User: The target is a type II toxin-antitoxin system mRNA interferase toxin, RelE/StbE family, from Nephila pilipes.

Target sequence: MVLALHFATKRVRQSLHDFPVRIQRKFEDSLSLLRIDPFAGKRLTGKLAGYWSMRVTHSCRILYTFDSETLCVHRMAYHKRAYQ

Starting antibody Fv, each chain numbered sequentially: VH: QVQLLESGGKLVKPGGSLRLSCAASGFNFILSPMIWIRQAPGKGLEWISYIEPLGEYIIYADSLMGRFTISRDNAKNSLYLQMNSLRTEDTAVYYCAREEKPVDEDDYGDDYIEHWGQGTLVTVSS VL: DIVMTQSPLSLPVTPGEPASISCRSSQSLEDSDGNTPLEWYLQKPGQSPQLLIYLVSKRASGVPDRFSGSGSGTDFTLKISRVEAEDAGVYYCMQDFDYPRTFGGGTKVEIK

Backbone model:
Amino acid sequence: MVLALHFATKRVRQSLHDFPVRIQRKFEDSLSLLRIDPFAGKRLTGKLAGYWSMRVTHSCRILYTFDSETLCVHRMAYHKRAYQ
Amino acid sequence: QVQLLESGGKLVKPGGSLRLSCAASGFNFILSPMIWIRQAPGKGLEWISYIEPLGEYIIYADSLMGRFTISRDNAKNSLYLQMNSLRTEDTAVYYCAREEKPVDEDDYGDDYIEHWGQGTLVTVSS
Amino acid sequence: DIVMTQSPLSLPVTPGEPASISCRSSQSLEDSDGNTPLEWYLQKPGQSPQLLIYLVSKRASGVPDRFSGSGSGTDFTLKISRVEAEDAGVYYCMQDFDYPRTFGGGTKVEIK
Repeated sequence: MVLALHFATKRVRQSLHDFPVRIQRKFEDSLSLLRIDPFAGKRLTGKLAGYWSMRVTHSCRILYTFDSETLCVHRMAYHKRAYQ
Repeated sequence: QVQLLESGGKLVKPGGSLRLSCAASGFNFILSPMIWIRQAPGKGLEWISYIEPLGEYIIYADSLMGRFTISRDNAKNSLYLQMNSLRTEDTAVYYCAREEKPVDEDDYGDDYIEHWGQGTLVTVSS
Repeated sequence: DIVMTQSPLSLPVTPGEPASISCRSSQSLEDSDGNTPLEWYLQKPGQSPQLLIYLVSKRASGVPDRFSGSGSGTDFTLKISRVEAEDAGVYYCMQDFDYPRTFGGGTKVEIK
């Protein structure tokens, strides 16, 4: 079952284009994987309880949630807070 | 055991068309990005096309000039390459390959090719 | 396109002796994450290529430790500390920094 892909805001959707093309490819690969298997990332705890994170490259992450039908992307960003 | 088996290579005339297939087994095909790489006789390796797991993001080498189409059928664990307007310079062994991320997440940043098919020969000649 | 230039084109080696293969890229392969996606492959006679090294210096699973990679920026080296008969074949470097992904022209290692 392949989940429908949603972005939390337009800005989140457009943020992909801020990355170099080869990094965009790596995000696209990871999004495809998460739409097939959303449990492939790590479940977060504490203040981010209820969110999941997937490592895309050494420094790039996807912050997401999902249900039985939809994968919702909340952030695609470099790991460091300075690049939120 | 990971297996990739290409088929469909044969002799074709210039201007012709040919469809290559790659049967995959021994791994979760639907989770894997796939690529085609070719090698002309006596020459080096040339990456030619990439398709992500859902088939929604595709990249081609510019040298193909829009003549080839990569596709996948995840229900059949199969990868395809449709080749049109074939030229003599397309003569090569065509490899199907699986693109993989390193096991260690700290090494993410270089997607490598650990599993290659045996190749199928396409000859384009009058 | 990033051009990958290998030298030498052919390398005859006596068994037990070291071998060194050079790969140079037309631009730096260091990305904004500090990674250098430079790989080495070996194609033995009559076989499909096999991965040896990724990220300049990381050995793939099952690759003997006589193979080592080094380098940075635009200059990279694959070394074989003691060449064995099964090491014969054509060695290719490859970059995963930009599209299209490109290979070097190859270095043929021959056992004398």

Reply: All structures and binding outcomes here are predicted from modeled complexes, not measured.

User: What happens with heavy E to N at position 52 and light Y to M at position 99?

Reply: The design is predicted to bind much more tightly and becomes the running best. Heavy N52, in CDR-H2, keeps the hydrogen bond to target S32 while shedding a negative charge, which may suit a helix carrying E28 and D29. Light M99, in CDR-L3, still packs against target R25 but loses tyrosine's hydrogen bond to it and the contact with V21. Neither substitution can be credited alone.

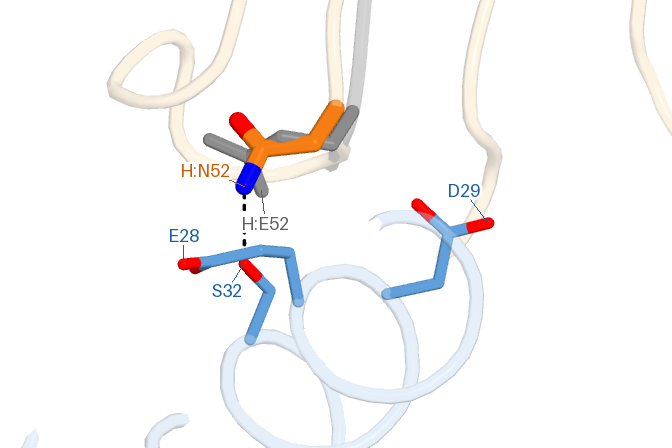
Heavy E to N at position 52 near target E28, D29 and S32, with the old side chain gray, the new orange and target residues blue. Here and below, any dashes link polar atoms that lie close in one sampled model; the discussion ignores those that don't recur across predictions.

User: And heavy I to T at position 30 with heavy D to R at position 111?

Reply: Predicted affinity decreases sharply. Heavy T30 only grazes target I36, where isoleucine packed. In CDR-H3, heavy R111 forfeits aspartate's salt bridges to target R25 and K26, and the loop loses contacts with target R55 and V56. Charge reversal plausibly hurts, though either substitution could contribute.

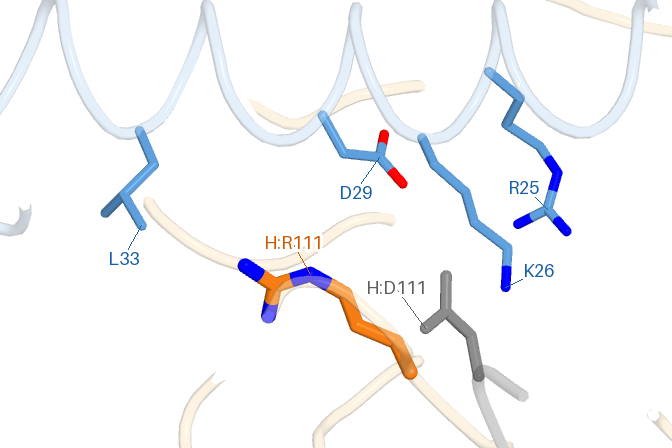
Heavy D to R at position 111, with target R25, K26, D29 and L33.

User: What about heavy N to E at position 52 and light D to H at position 33?

Reply: This design is predicted to bind far more weakly. Heavy N52 hydrogen-bonded to target S32, and light D33 to target T57 and S59. The new complex cannot be modeled reliably, so what replaces those bonds is unknown.

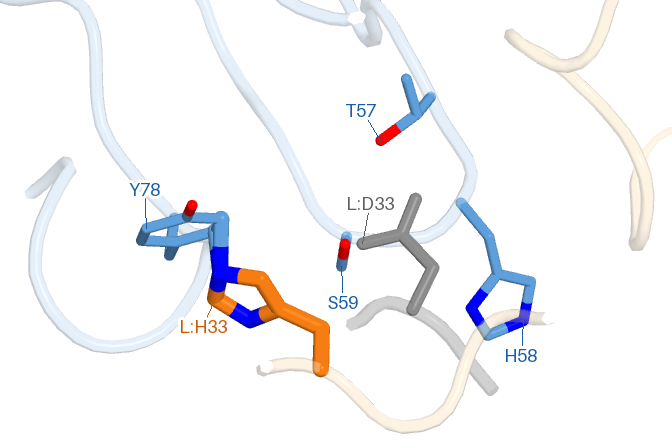
Light D to H at position 33, with target T57, H58, S59 and Y78.

User: Heavy Y to K at position 57, together with heavy K to Q at position 101?

Reply: Predicted affinity decreases greatly. Heavy Y57 lay against target R25 and E28, while heavy K101 only brushed the target. Losing the ring is the likelier cause, but the substitutions come together and the binding geometry is uncertain.

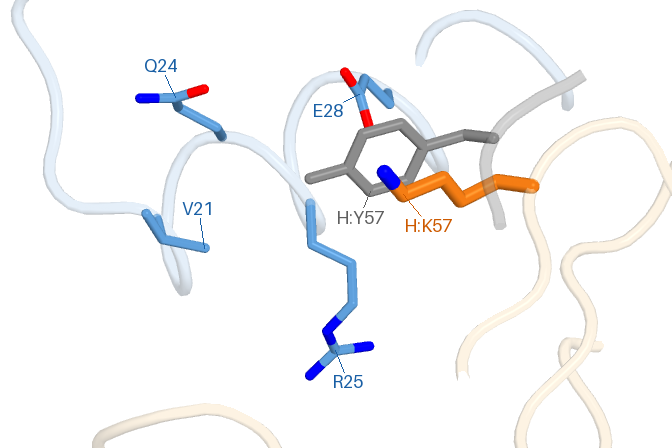
Heavy Y to K at position 57, with target V21, Q24, R25 and E28.

User: How does heavy L to K at position 54 fare?

Reply: It is predicted to bind much more weakly, with no dependable placement on the target. The leucine nestled among target V2, S32, R35 and I36. Lysine probably brings an unwelcome charge to this partly hydrophobic patch, beside an already positive arginine.

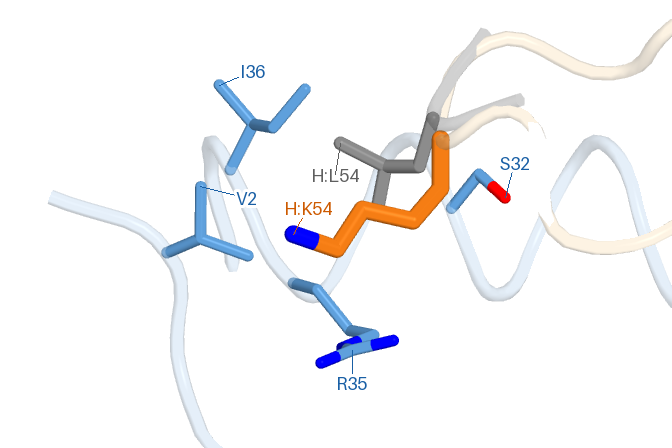
Heavy L to K at position 54, with target V2, S32, R35 and I36.

User: And heavy Y to S at position 108?

Reply: Predicted affinity decreases. Serine keeps the backbone hydrogen bond with target H58 but loses the packing against R55, V56 and T57. Heavy E105 and D106 also let go of target R55, suggesting the ring helps position CDR-H3 here.

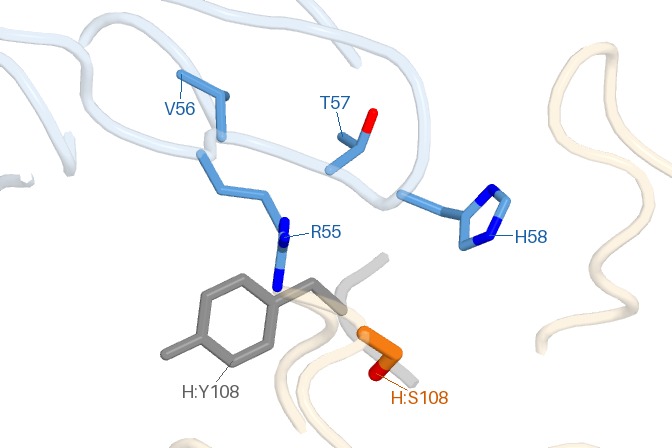
Heavy Y to S at position 108, with target R55, V56, T57 and H58.

User: What does heavy Y to S at position 57 do?

Reply: The design is predicted to bind more weakly. Serine makes no lasting contact where tyrosine covered target R25 and E28. Heavy L31, P33 and Y50 lose packing too, so the ring may steady the surrounding interface.

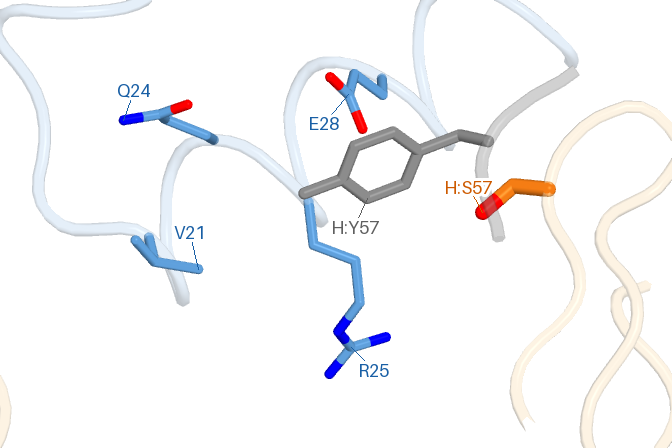
Heavy Y to S at position 57, with target V21, Q24, R25 and E28.

User: Heavy Y to F at position 50?

Reply: Predicted affinity decreases. Phenylalanine still rests against target R25 and D29, but has no hydroxyl to hydrogen-bond with D29. That likely leaves the carboxylate covered and short of a partner.

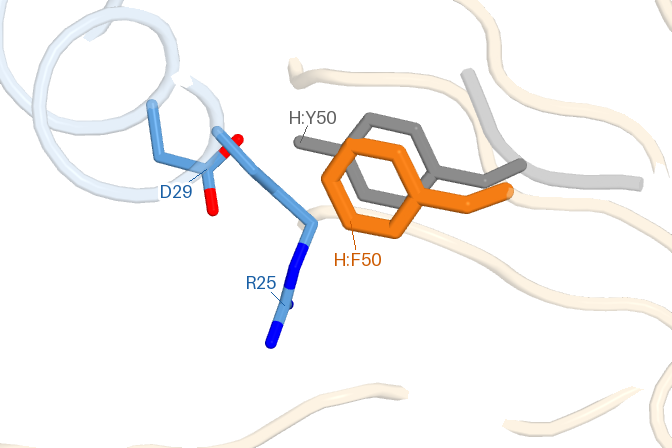
Heavy Y to F at position 50, with target R25 and D29.

User: What about heavy Y to D at position 57?

Reply: Here predicted affinity decreases steeply, and the model settles on no trustworthy arrangement. Like serine, aspartate lacks the ring that covered target R25 and E28. Repulsion from target E28 may explain why it fares worse still.

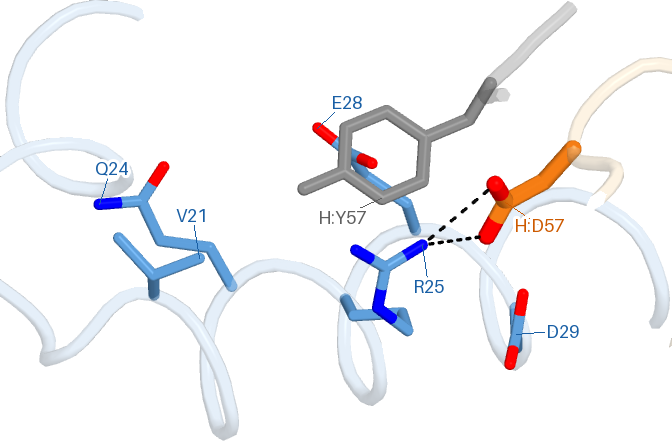
Heavy Y to D at position 57, with target V21, Q24, R25, E28 and D29.

User: And heavy E to Q at position 99?

Reply: This design is predicted to bind more tightly and becomes the running best. The CDR-H3 glutamate formed a salt bridge with target R25 but sat near the like-charged D29. Glutamine gives up the bridge and hydrogen-bonds to D29, apparently a worthwhile trade. Heavy Y57 gains contact with target Q24, while heavy Y108 loses its hold on target R55, V56 and H58.

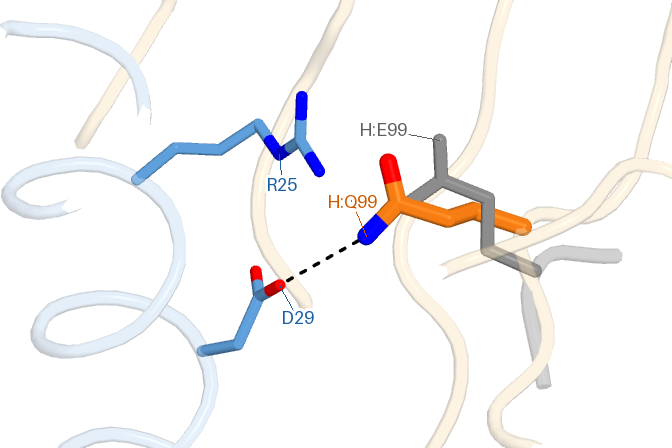
Heavy E to Q at position 99, with target R25 and D29.

User: Heavy Y to V at position 50, plus light D to N at position 96?

Reply: The pair is predicted to bind far more weakly, and the modeled complex is unreliable. Valine cannot supply tyrosine's hydrogen bond to target D29, and asparagine lacks the charge for light D96's salt bridge to target R25. Both losses could matter.

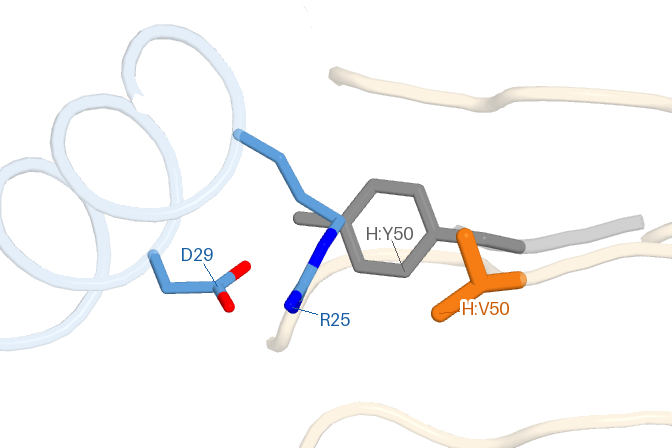
Heavy Y to V at position 50, with target R25 and D29.

User: What happens with light F to L at position 97?

Reply: Predicted affinity decreases. Both side chains merely skim target R22 from CDR-L3, so the contacts do not explain the difference.

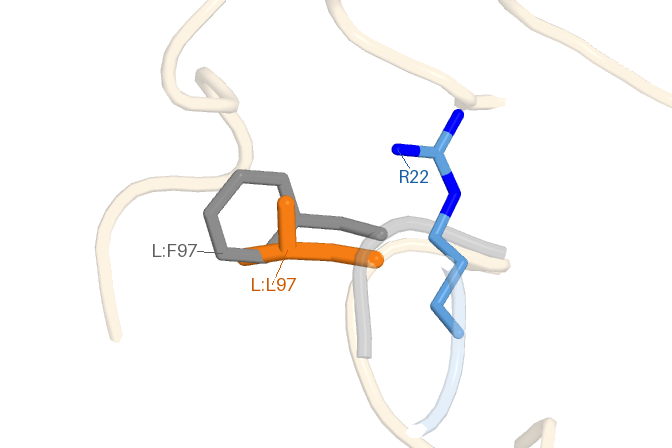
Light F to L at position 97, with target R22.

User: And heavy Y to F at position 57 with heavy I to K at position 58?

Reply: Predicted affinity increases, making this the running best. Heavy F57 loses the hydrogen bond to target Q24 but still packs on Q24, R25 and E28, so the hydroxyl seems dispensable. Heavy position 58 has no stable target contact before or after, and heavy L54 gains a backbone hydrogen bond to target S32. Which substitution helps is unresolved.

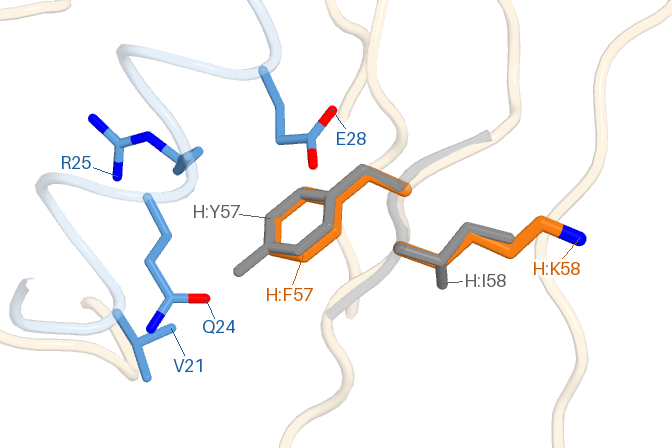
Heavy Y to F at position 57 and I to K at position 58, with target V21, Q24, R25 and E28.

User: What does light F to L at position 97 do on this running best?

Reply: Predicted affinity is essentially unchanged, and phenylalanine stays. Again, both residues only brush target R22, so the earlier penalty may depend on context or reflect modeling uncertainty.

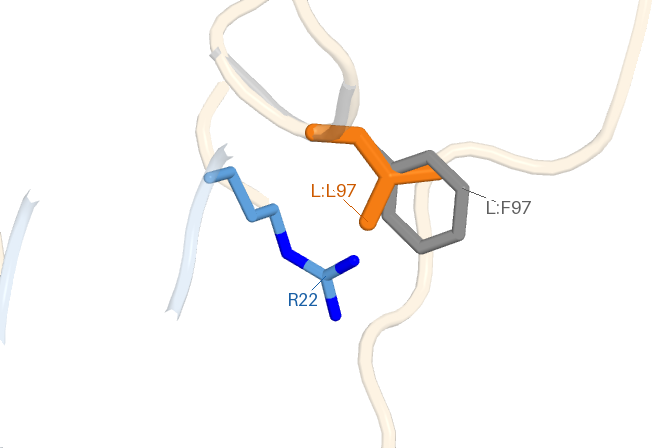
Light F to L at position 97, beside target R22.

User: Heavy K to L at position 101, with light P to V at position 37?

Reply: The design is predicted to bind more weakly. Heavy L101 removes a positive charge near target K26 but packs on D29, perhaps a poor match for that carboxylate. Light V37 grazes target R22, where proline made no regular contact, and might alter the shape of CDR-L1. Their effects cannot be separated.

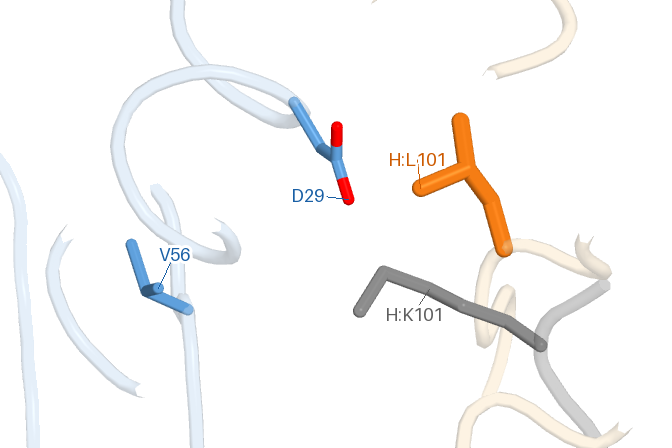
Heavy K to L at position 101, with target D29 and V56.

User: Which design is best overall, and what does this target want?

Reply: The best carries heavy N52, F57, K58 and Q99 with light M99. It is predicted to bind much more tightly than the start, with a confidently modeled interface.

Its sequence: VH: QVQLLESGGKLVKPGGSLRLSCAASGFNFILSPMIWIRQAPGKGLEWISYINPLGEFKIYADSLMGRFTISRDNAKNSLYLQMNSLRTEDTAVYYCARQEKPVDEDDYGDDYIEHWGQGTLVTVSS VL: DIVMTQSPLSLPVTPGEPASISCRSSQSLEDSDGNTPLEWYLQKPGQSPQLLIYLVSKRASGVPDRFSGSGSGTDFTLKISRVEAEDAGVYYCMQDFDMPRTFGGGTKVEIK

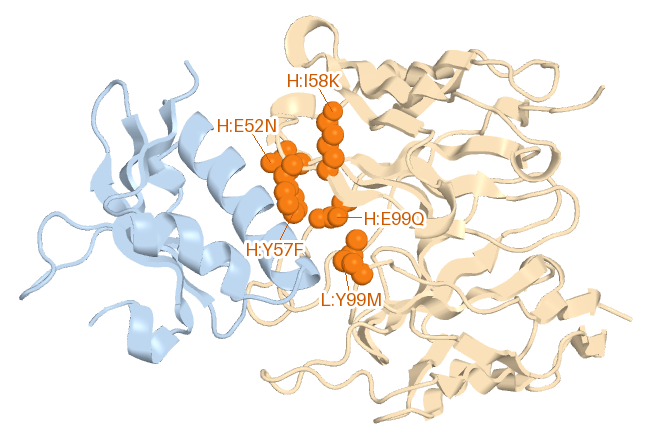
The final complex, with the target pale blue, the binder pale orange and side chains differing from the start as orange spheres.

The predictions favor gripping the target's helical face from V21 to I36. Target D29 suits neutral hydrogen-bond donors, heavy Y50 and Q99, while heavy N52 pairs with target S32. Heavy 57 wants an aromatic ring across target Q24, R25 and E28, and heavy 54 a hydrophobic side chain by target V2 and I36. Light M99 packs on target V21, R22 and R25.

Acidic residues meet the target's positive charges: heavy D111 at R25 and K26, light D96 at R25, light D31 at R22 and heavy E56 at R35, though none is tested alone.

The predictions argue against lysine at heavy 54, small or charged residues at heavy 57, removing the hydroxyl at heavy 50, and an acid at heavy 99, where closeness to target D29 appears to outweigh a salt bridge.